# Minibinder design against a TCP domain-containing protein

Target, a TCP domain-containing protein: MSQASKHVEWCLNKAKKEIEECKKLGKRQKHRGLLKSNPNLEEAKKHLAKAEHDFEGITKFKEIGFSDWSMSAGFYCIYHCFLAVAAKFGYESSNQTCTISLMRFLKETNKIQLDEKFI

Starting binder: DDDDDDDDDLLLAALFFAMLIAYVRMLLGDDDDDSFILAYILYAPARLSGNPKLREEGERIFREFLRAYREIKRKQ

Modelled complex:
Amino acid sequence: MSQASKHVEWCLNKAKKEIEECKKLGKRQKHRGLLKSNPNLEEAKKHLAKAEHDFEGITKFKEIGFSDWSMSAGFYCIYHCFLAVAAKFGYESSNQTCTISLMRFLKETNKIQLDEKFI
Amino acid sequence: DDDDDDDDDLLLAALFFAMLIAYVRMLLGDDDDDSFILAYILYAPARLSGNPKLREEGERIFREFLRAYREIKRKQ
Repeated sequence: MSQASKHVEWCLNKAKKEIEECKKLGKRQKHRGLLKSNPNLEEAKKHLAKAEHDFEGITKFKEIGFSDWSMSAGFYCIYHCFLAVAAKFGYESSNQTCTISLMRFLKETNKIQLDEKFI
Repeated sequence: DDDDDDDDDLLLAALFFAMLIAYVRMLLGDDDDDSFILAYILYAPARLSGNPKLREEGERIFREFLRAYREIKRKQ
């Protein structure tokens, strides 16, 4: 079992436990892990649109002298791309480290073909 | 000279992000030539640059995109 596979499983268990705790306390369900669900193309498209918006921000922030915001737009662009991929394969993530581990897992299992530099 | 280095870094970053976006669009079923054309349009300035590092890195990024693109097409 790879490190990515072990961390994805840890992330799934984390979210499951946190949701169970919320149910016991009668609170709104929240989690800081990874949920497996049905593939959700509409959610994936929403994340892709956010990534495209962030991509446009990279050059516009530089043009008006906000180069530090341009770097932030780049990071958000990548992150939303990862969330789009997660949604396509039926995952909802609330944790950046879990999202990255999920991307490595999907690459290791030949579900996606991503350059290692993106991950 | 310094301005050229900053512009080259921005071009490489834009190429990385555009290739990622194009790949995700194809993965989500927006399989069309628009994503390939966008990637090629962004690659062309790096290929024609007088900076050999920019040409090398731009070509590497585009080759990885082509590999991923062909794999998606093969599975279809």

All structures and outcomes here are computed predictions, with no laboratory measurement behind them.

## The first helix beside target F55

Trial 1 makes the binder replacement A14->K, and binding is likely much tighter than for the parent, the best design so far. In the binder's first helix, alanine only grazes target F55. Lysine lies against that ring and hydrogen-bonds to target T59. Its long carbon chain and polar tip plausibly suit a spot where hydrophobic and polar surfaces meet. K14 is carried forward.

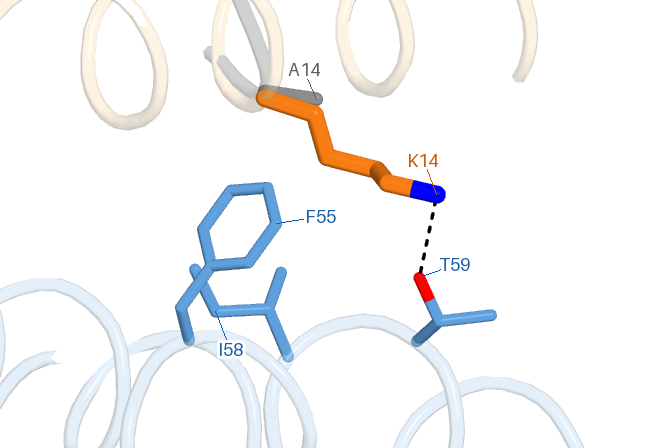
A14->K beside target F55, I58 and T59, with the old side chain in gray, the new one in orange and target residues in blue. Only one of the repeated predictions is pictured each time, with dashes for its possible hydrogen bonds; a bond that most other predictions lack is treated as absent in the text.

## Around target D115, K117 and F118

Trial 2 is R60->E, in the binder's third helix, and we'd expect weaker binding than the parent's. Arginine rests against target K117 despite their like charges, whereas glutamate forms a salt bridge with it. The exchange looks favorable, so these contacts do not explain the loss.

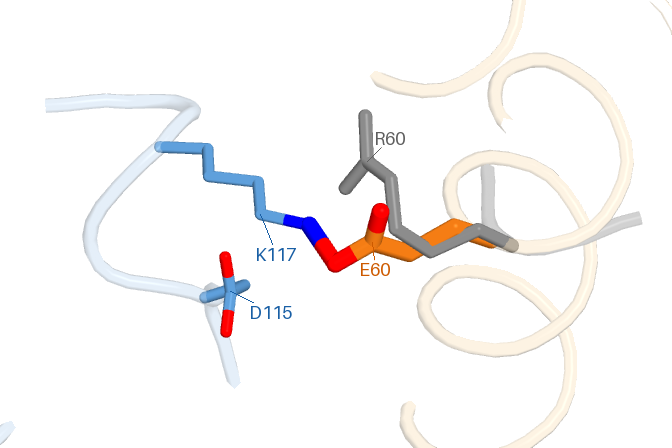
R60->E with target D115 and K117.

In trial 3, R60->D, the predicted strength of binding shrinks. Aspartate scarcely reaches target K117, and new contacts from binder M19 to target F118 and from binder L20 and Y23 to target L114 do not compensate. Both acids may be poorly placed near target D115, with which R60 forms a salt bridge in the starting design. R60 stays.

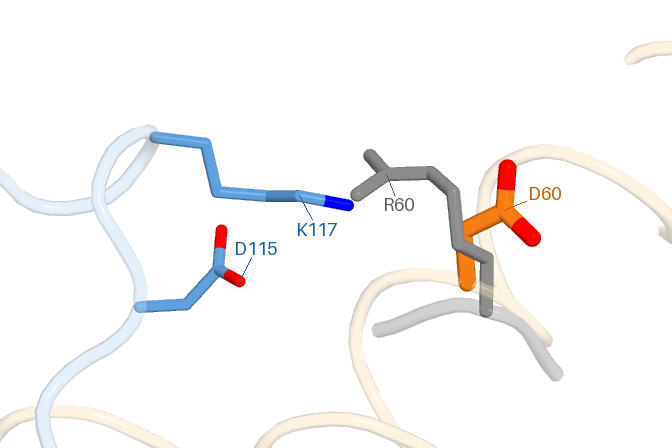
R60->D with target D115 and K117.

Trial 4, F16->K, gives a binder likely tighter than the parent. Phenylalanine in the first helix lies against target D115, K117 and F118, while lysine keeps only F118. The contacts offer no clear reason for the gain, though a flexible, charged side chain may suit this partly polar edge better than a ring. K16 joins the parent.

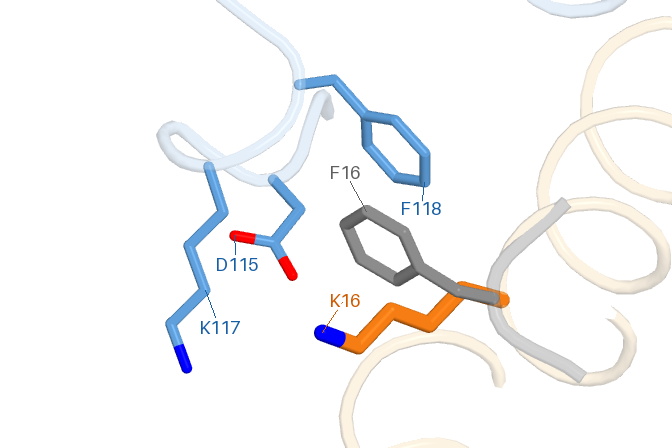
F16->K with target D115, K117 and F118.

## The first helix along the hydrophobic face

For trial 5, I21->R, we'd expect much weaker binding than the parent's. Isoleucine sits against target E52, F55 and C77. Arginine makes a salt bridge with E52 but leaves F55 and C77, and binder F17 loses target I58, G74 and I78. New contacts appear near the binder's N-terminus, including a salt bridge from D7 to target K62. The charge appears to displace the helix from its hydrophobic seat, so I21 stays.

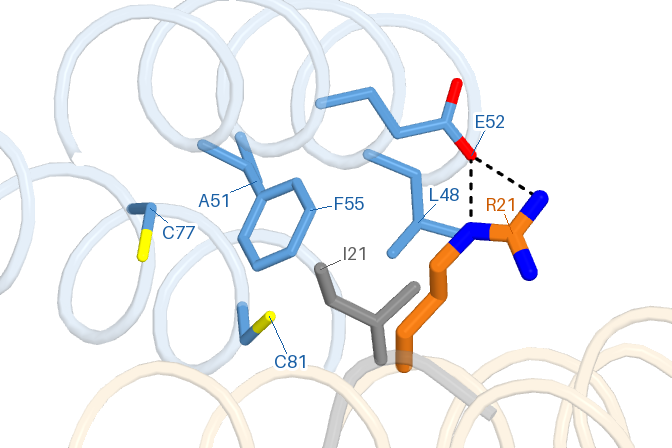
I21->R with target L48, A51, E52, F55, C77 and C81.

With trial 6, K16->E/V24->K, the predicted strength of binding falls sharply. In the parent, K16 touches target F118 and V24 nestles among target L48, C81 and V85. The variant has no reliable modelled placement, so its contacts are unknown. Burying lysine in the valine's site is a plausible cause, but the charge reversal at 16 could also contribute. Neither is kept.

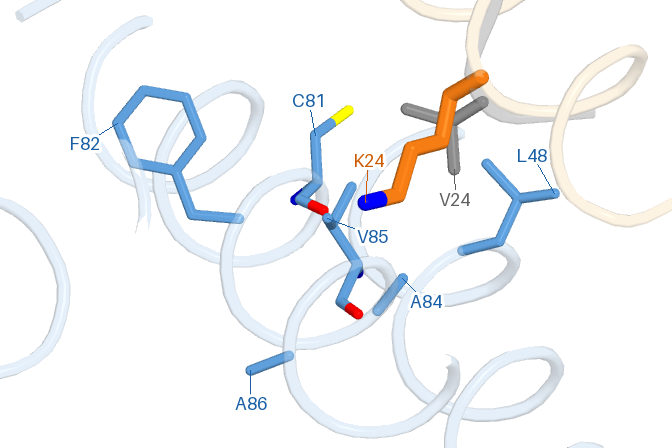
V24->K, with the variant laid onto the earlier design's pose, among target L48, C81, F82, A84, V85 and A86.

Trial 7, I21->R/Y23->K, yields a binder likely far looser than the parent. Again the prediction cannot place it with confidence. The pair removes the isoleucine that covers target F55 and C77, and the tyrosine that leans on target Q113 and hydrogen-bonds to its backbone. I21->R is already costly alone, so this says little about position 23. The parent stands.

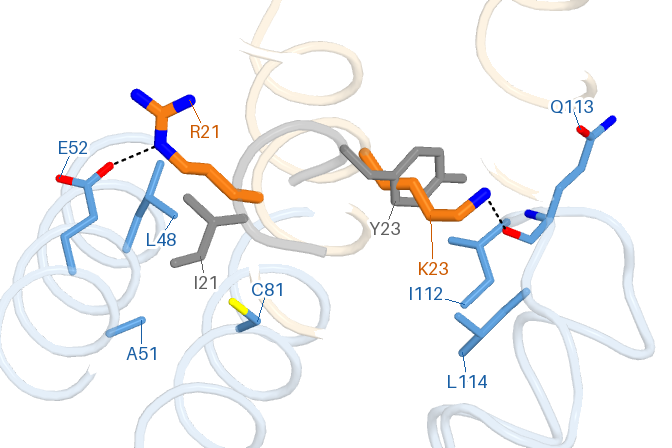
I21->R/Y23->K with target L48, A51, E52, C81, I112, Q113 and L114.

For trial 8, F17->V, we'd expect binding on par with the parent's. Phenylalanine spans target F55, I58, G74 and I78. Valine keeps F55 and I78 and trades the others for C77, while binder L10 picks up target K62. The site seems to accept a smaller hydrophobic side chain, but without a gain the replacement is not adopted.

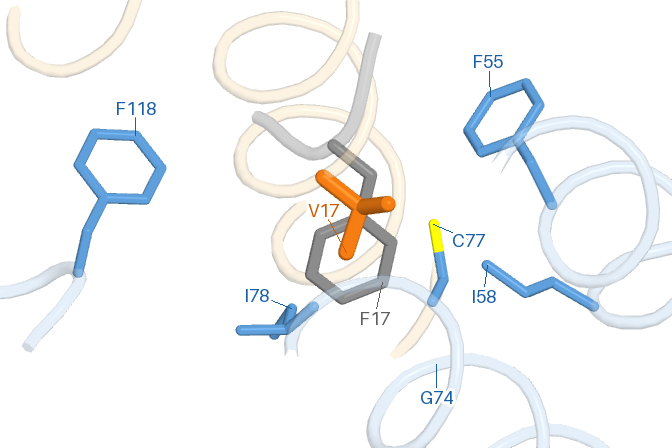
F17->V with target F55, I58, G74, C77, I78 and F118.

## Target E52, K62 and Q113 at the margins

In trial 9, D6->A/R25->M, the predicted strength of binding drops steeply. Binder D6 only brushes target K62, and alanine makes no lasting contact. Binder R25 lies along target L48 and forms a salt bridge with E52, whereas methionine hardly reaches either. Gains elsewhere, including a hydrogen bond from binder R67 to target Q113, do not offset this. The lost bridge is the likelier cause, although neither replacement is tested alone. Both are dropped.

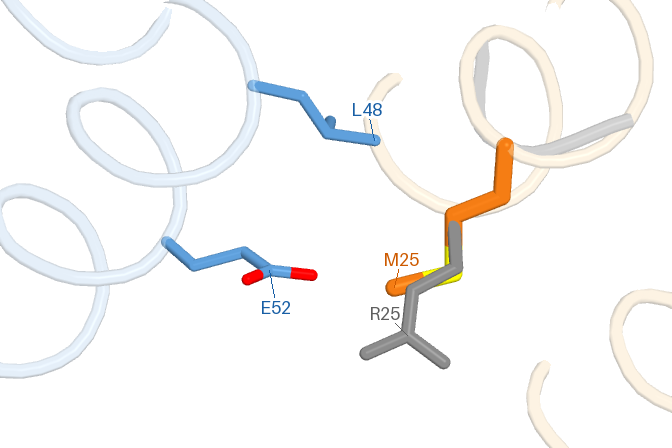
R25->M with target L48 and E52.

Trial 10, A68->I in the third helix, leaves the binder likely looser than the parent. Both side chains touch target Q113. Binder Y23 gains target I112, but binder K75 loses its hydrogen bond to the backbone of target N110. The branched side chain may nudge the helix away from this loop, and A68 stays.

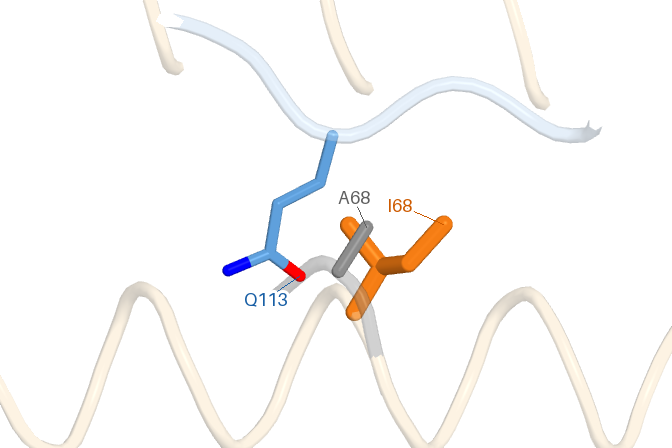
A68->I beside target Q113.

For trial 11, R25->Y/E71->D, we'd expect far weaker binding than the parent's. Tyrosine still lies on target L48 and also contacts E52, but a neutral hydrogen bond takes the place of the salt bridge. At binder position 71, either acid touches target Q113. Both variants lacking R25 fare badly, which suggests its charge matters, though each carries another replacement. The parent is unchanged.

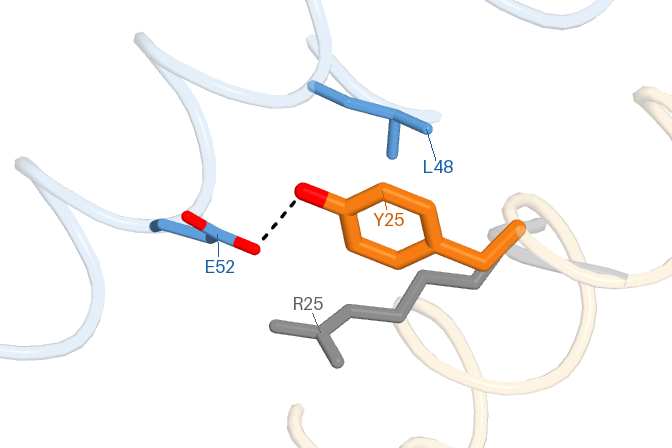
R25->Y with target L48 and E52.

## Between the target helices and the C-terminal loop

With trial 12, L20->M, the predicted strength of binding persists. Binder L20 sits on target I78, C81 and F118. Methionine retains I78 and C81 and reaches F82 and L114 in place of F118, while binder L10 and L27 gain target K62 and V85. One hydrophobic fit seems about as good as the other, and L20 remains.

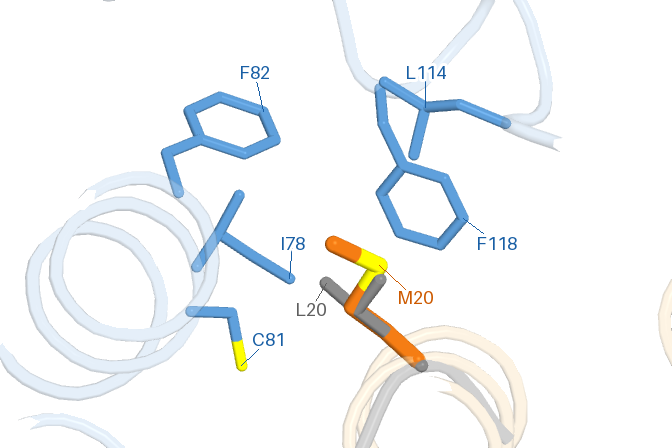
L20->M with target I78, C81, F82, L114 and F118.

Trial 13, Y23->K alone, makes the binder likely looser than the parent. Lysine preserves the hydrogen bond to the backbone of target Q113 but loses the ring's packing against that residue. Binder L27 gains target V85 and F89 without making up the difference. The hydrogen bond alone appears insufficient, so Y23 stays.

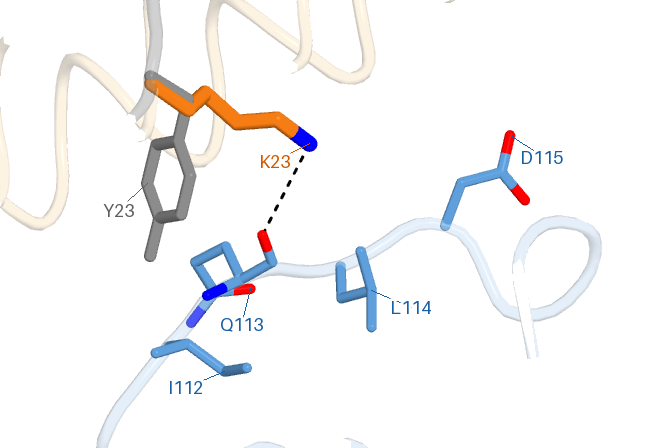
Y23->K with target I112, Q113, L114 and D115.

For trial 14, F17->I/E64->L, we'd expect stronger binding than the parent's. Isoleucine keeps target F55, G74 and I78 and exchanges I58 for C77. In the third helix, E64 only skims target D115, whereas leucine settles against D115, K117 and F118. Removing an acid near D115 and adding hydrophobic cover could both help, but neither replacement is isolated.

The neighbors also shift. Binder D7 and L10 engage target K62 and binder M19 meets target F118, while binder L20, I21 and Y23 lose packing against target F118, E52 and Q113, respectively. Both replacements are carried forward.

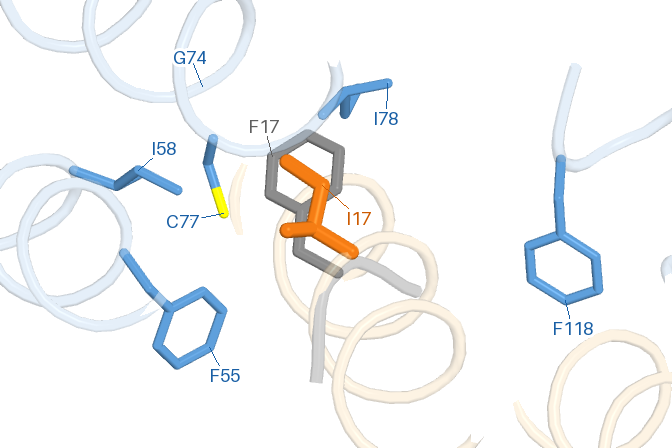
F17->I with target F55, I58, G74, C77, I78 and F118.

In trial 15, M19->A, the predicted strength of binding shrinks greatly. Methionine reaches from the binder's first helix to target F118, and alanine holds no contact with the target. Binder L20 moves onto F118 and off target F82 and L114, and the salt bridge from binder D7 to target K62 disappears. M19 may therefore support the wider arrangement as well as cover the ring. It is retained.

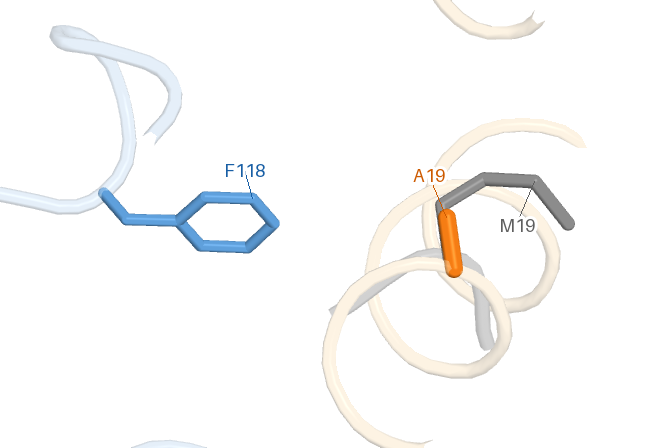
M19->A beside target F118.

Trial 16, L20->Q, gives a binder likely looser than the parent. Here leucine contacts target I78, C81, F82 and L114, while glutamine keeps only C81 and L114. Binder V24 slips from target V85 to C81, and binder E57 loses its salt bridge with target K117. Since similarly sized methionine is tolerated in an earlier parent, the polar amide is the probable problem. L20 stays.

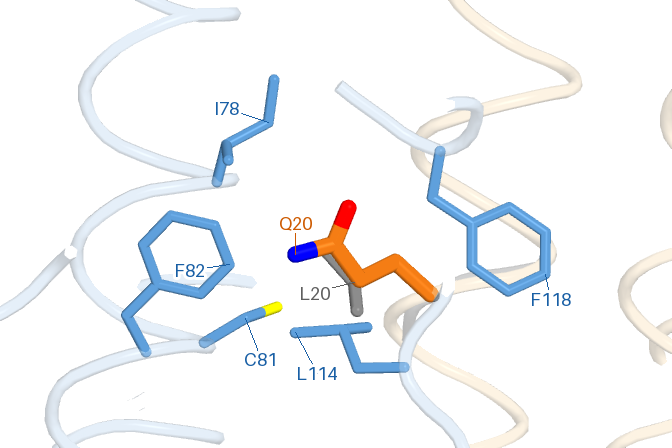
L20->Q with target I78, C81, F82, L114 and F118.

For trial 17, Y23->F/V24->T, we'd expect binding comparable to the parent's. Tyrosine lies on target I112 and L114 and hydrogen-bonds to the backbone of Q113. Phenylalanine lacks that bond and packs against Q113 and L114. Threonine keeps valine's contact with target L48 but loses V85. Preserving the ring and the small branched shape may be enough, although opposing effects could cancel. The pair is not adopted.

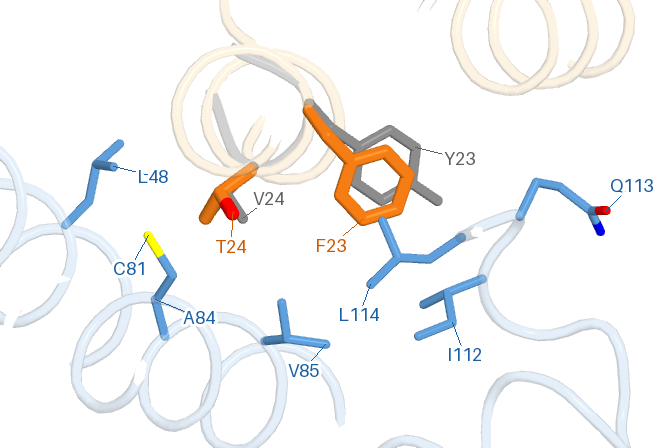
Y23->F/V24->T with target L48, C81, A84, V85, I112, Q113 and L114.

## The complete interface

The best design is that of trial 14, carrying A14->K/F16->K/F17->I/E64->L. It is predicted to bind much more strongly than the starting binder, with a confidently modelled interface.

Final binder: DDDDDDDDDLLLAKLKIAMLIAYVRMLLGDDDDDSFILAYILYAPARLSGNPKLREEGERIFRLFLRAYREIKRKQ

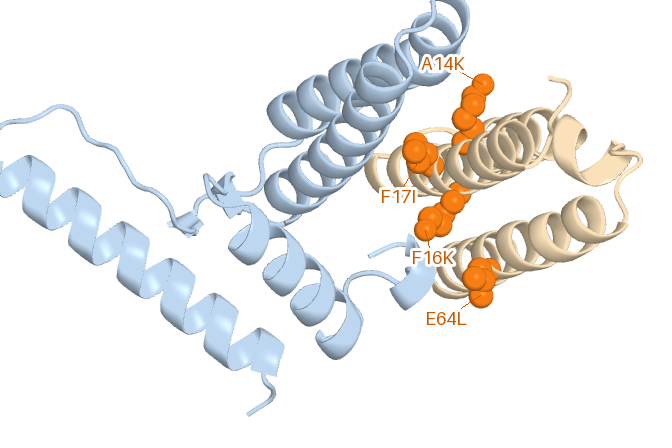
The final complex, with the target in pale blue, the binder in pale orange and side chains that differ from the start as orange spheres.

The predictions favor a hydrophobic stripe on the binder's first helix, with positions 17, 20, 21 and 24 covering target F55, C77, I78, C81 and their neighbors. Position 17 accepts phenylalanine, valine or isoleucine, and position 20 leucine or methionine. Isoleucine suits 21, and 24 takes valine or, alongside F23, threonine. Binder L27 and L28 extend the stripe toward target K88 and L41, but neither is varied.

Toward the target's C-terminus, the predictions favor methionine at binder position 19 against F118 and an aromatic ring at 23 against the Q113 loop. Leucine at 64 also covers F118, though its benefit is seen only together with I17. Long, positively charged side chains suit the rim: binder K14 at target F55 and T59, K16 at F118, R60 near K117 and, less certainly, R25 paired with E52.

The predictions argue against arginine at binder position 21, glutamine at 20, alanine at 19, lysine at 23, acids at 60, isoleucine at 68 and probably lysine at 24. A new salt bridge is not enough to justify a replacement here, especially when it costs hydrophobic packing.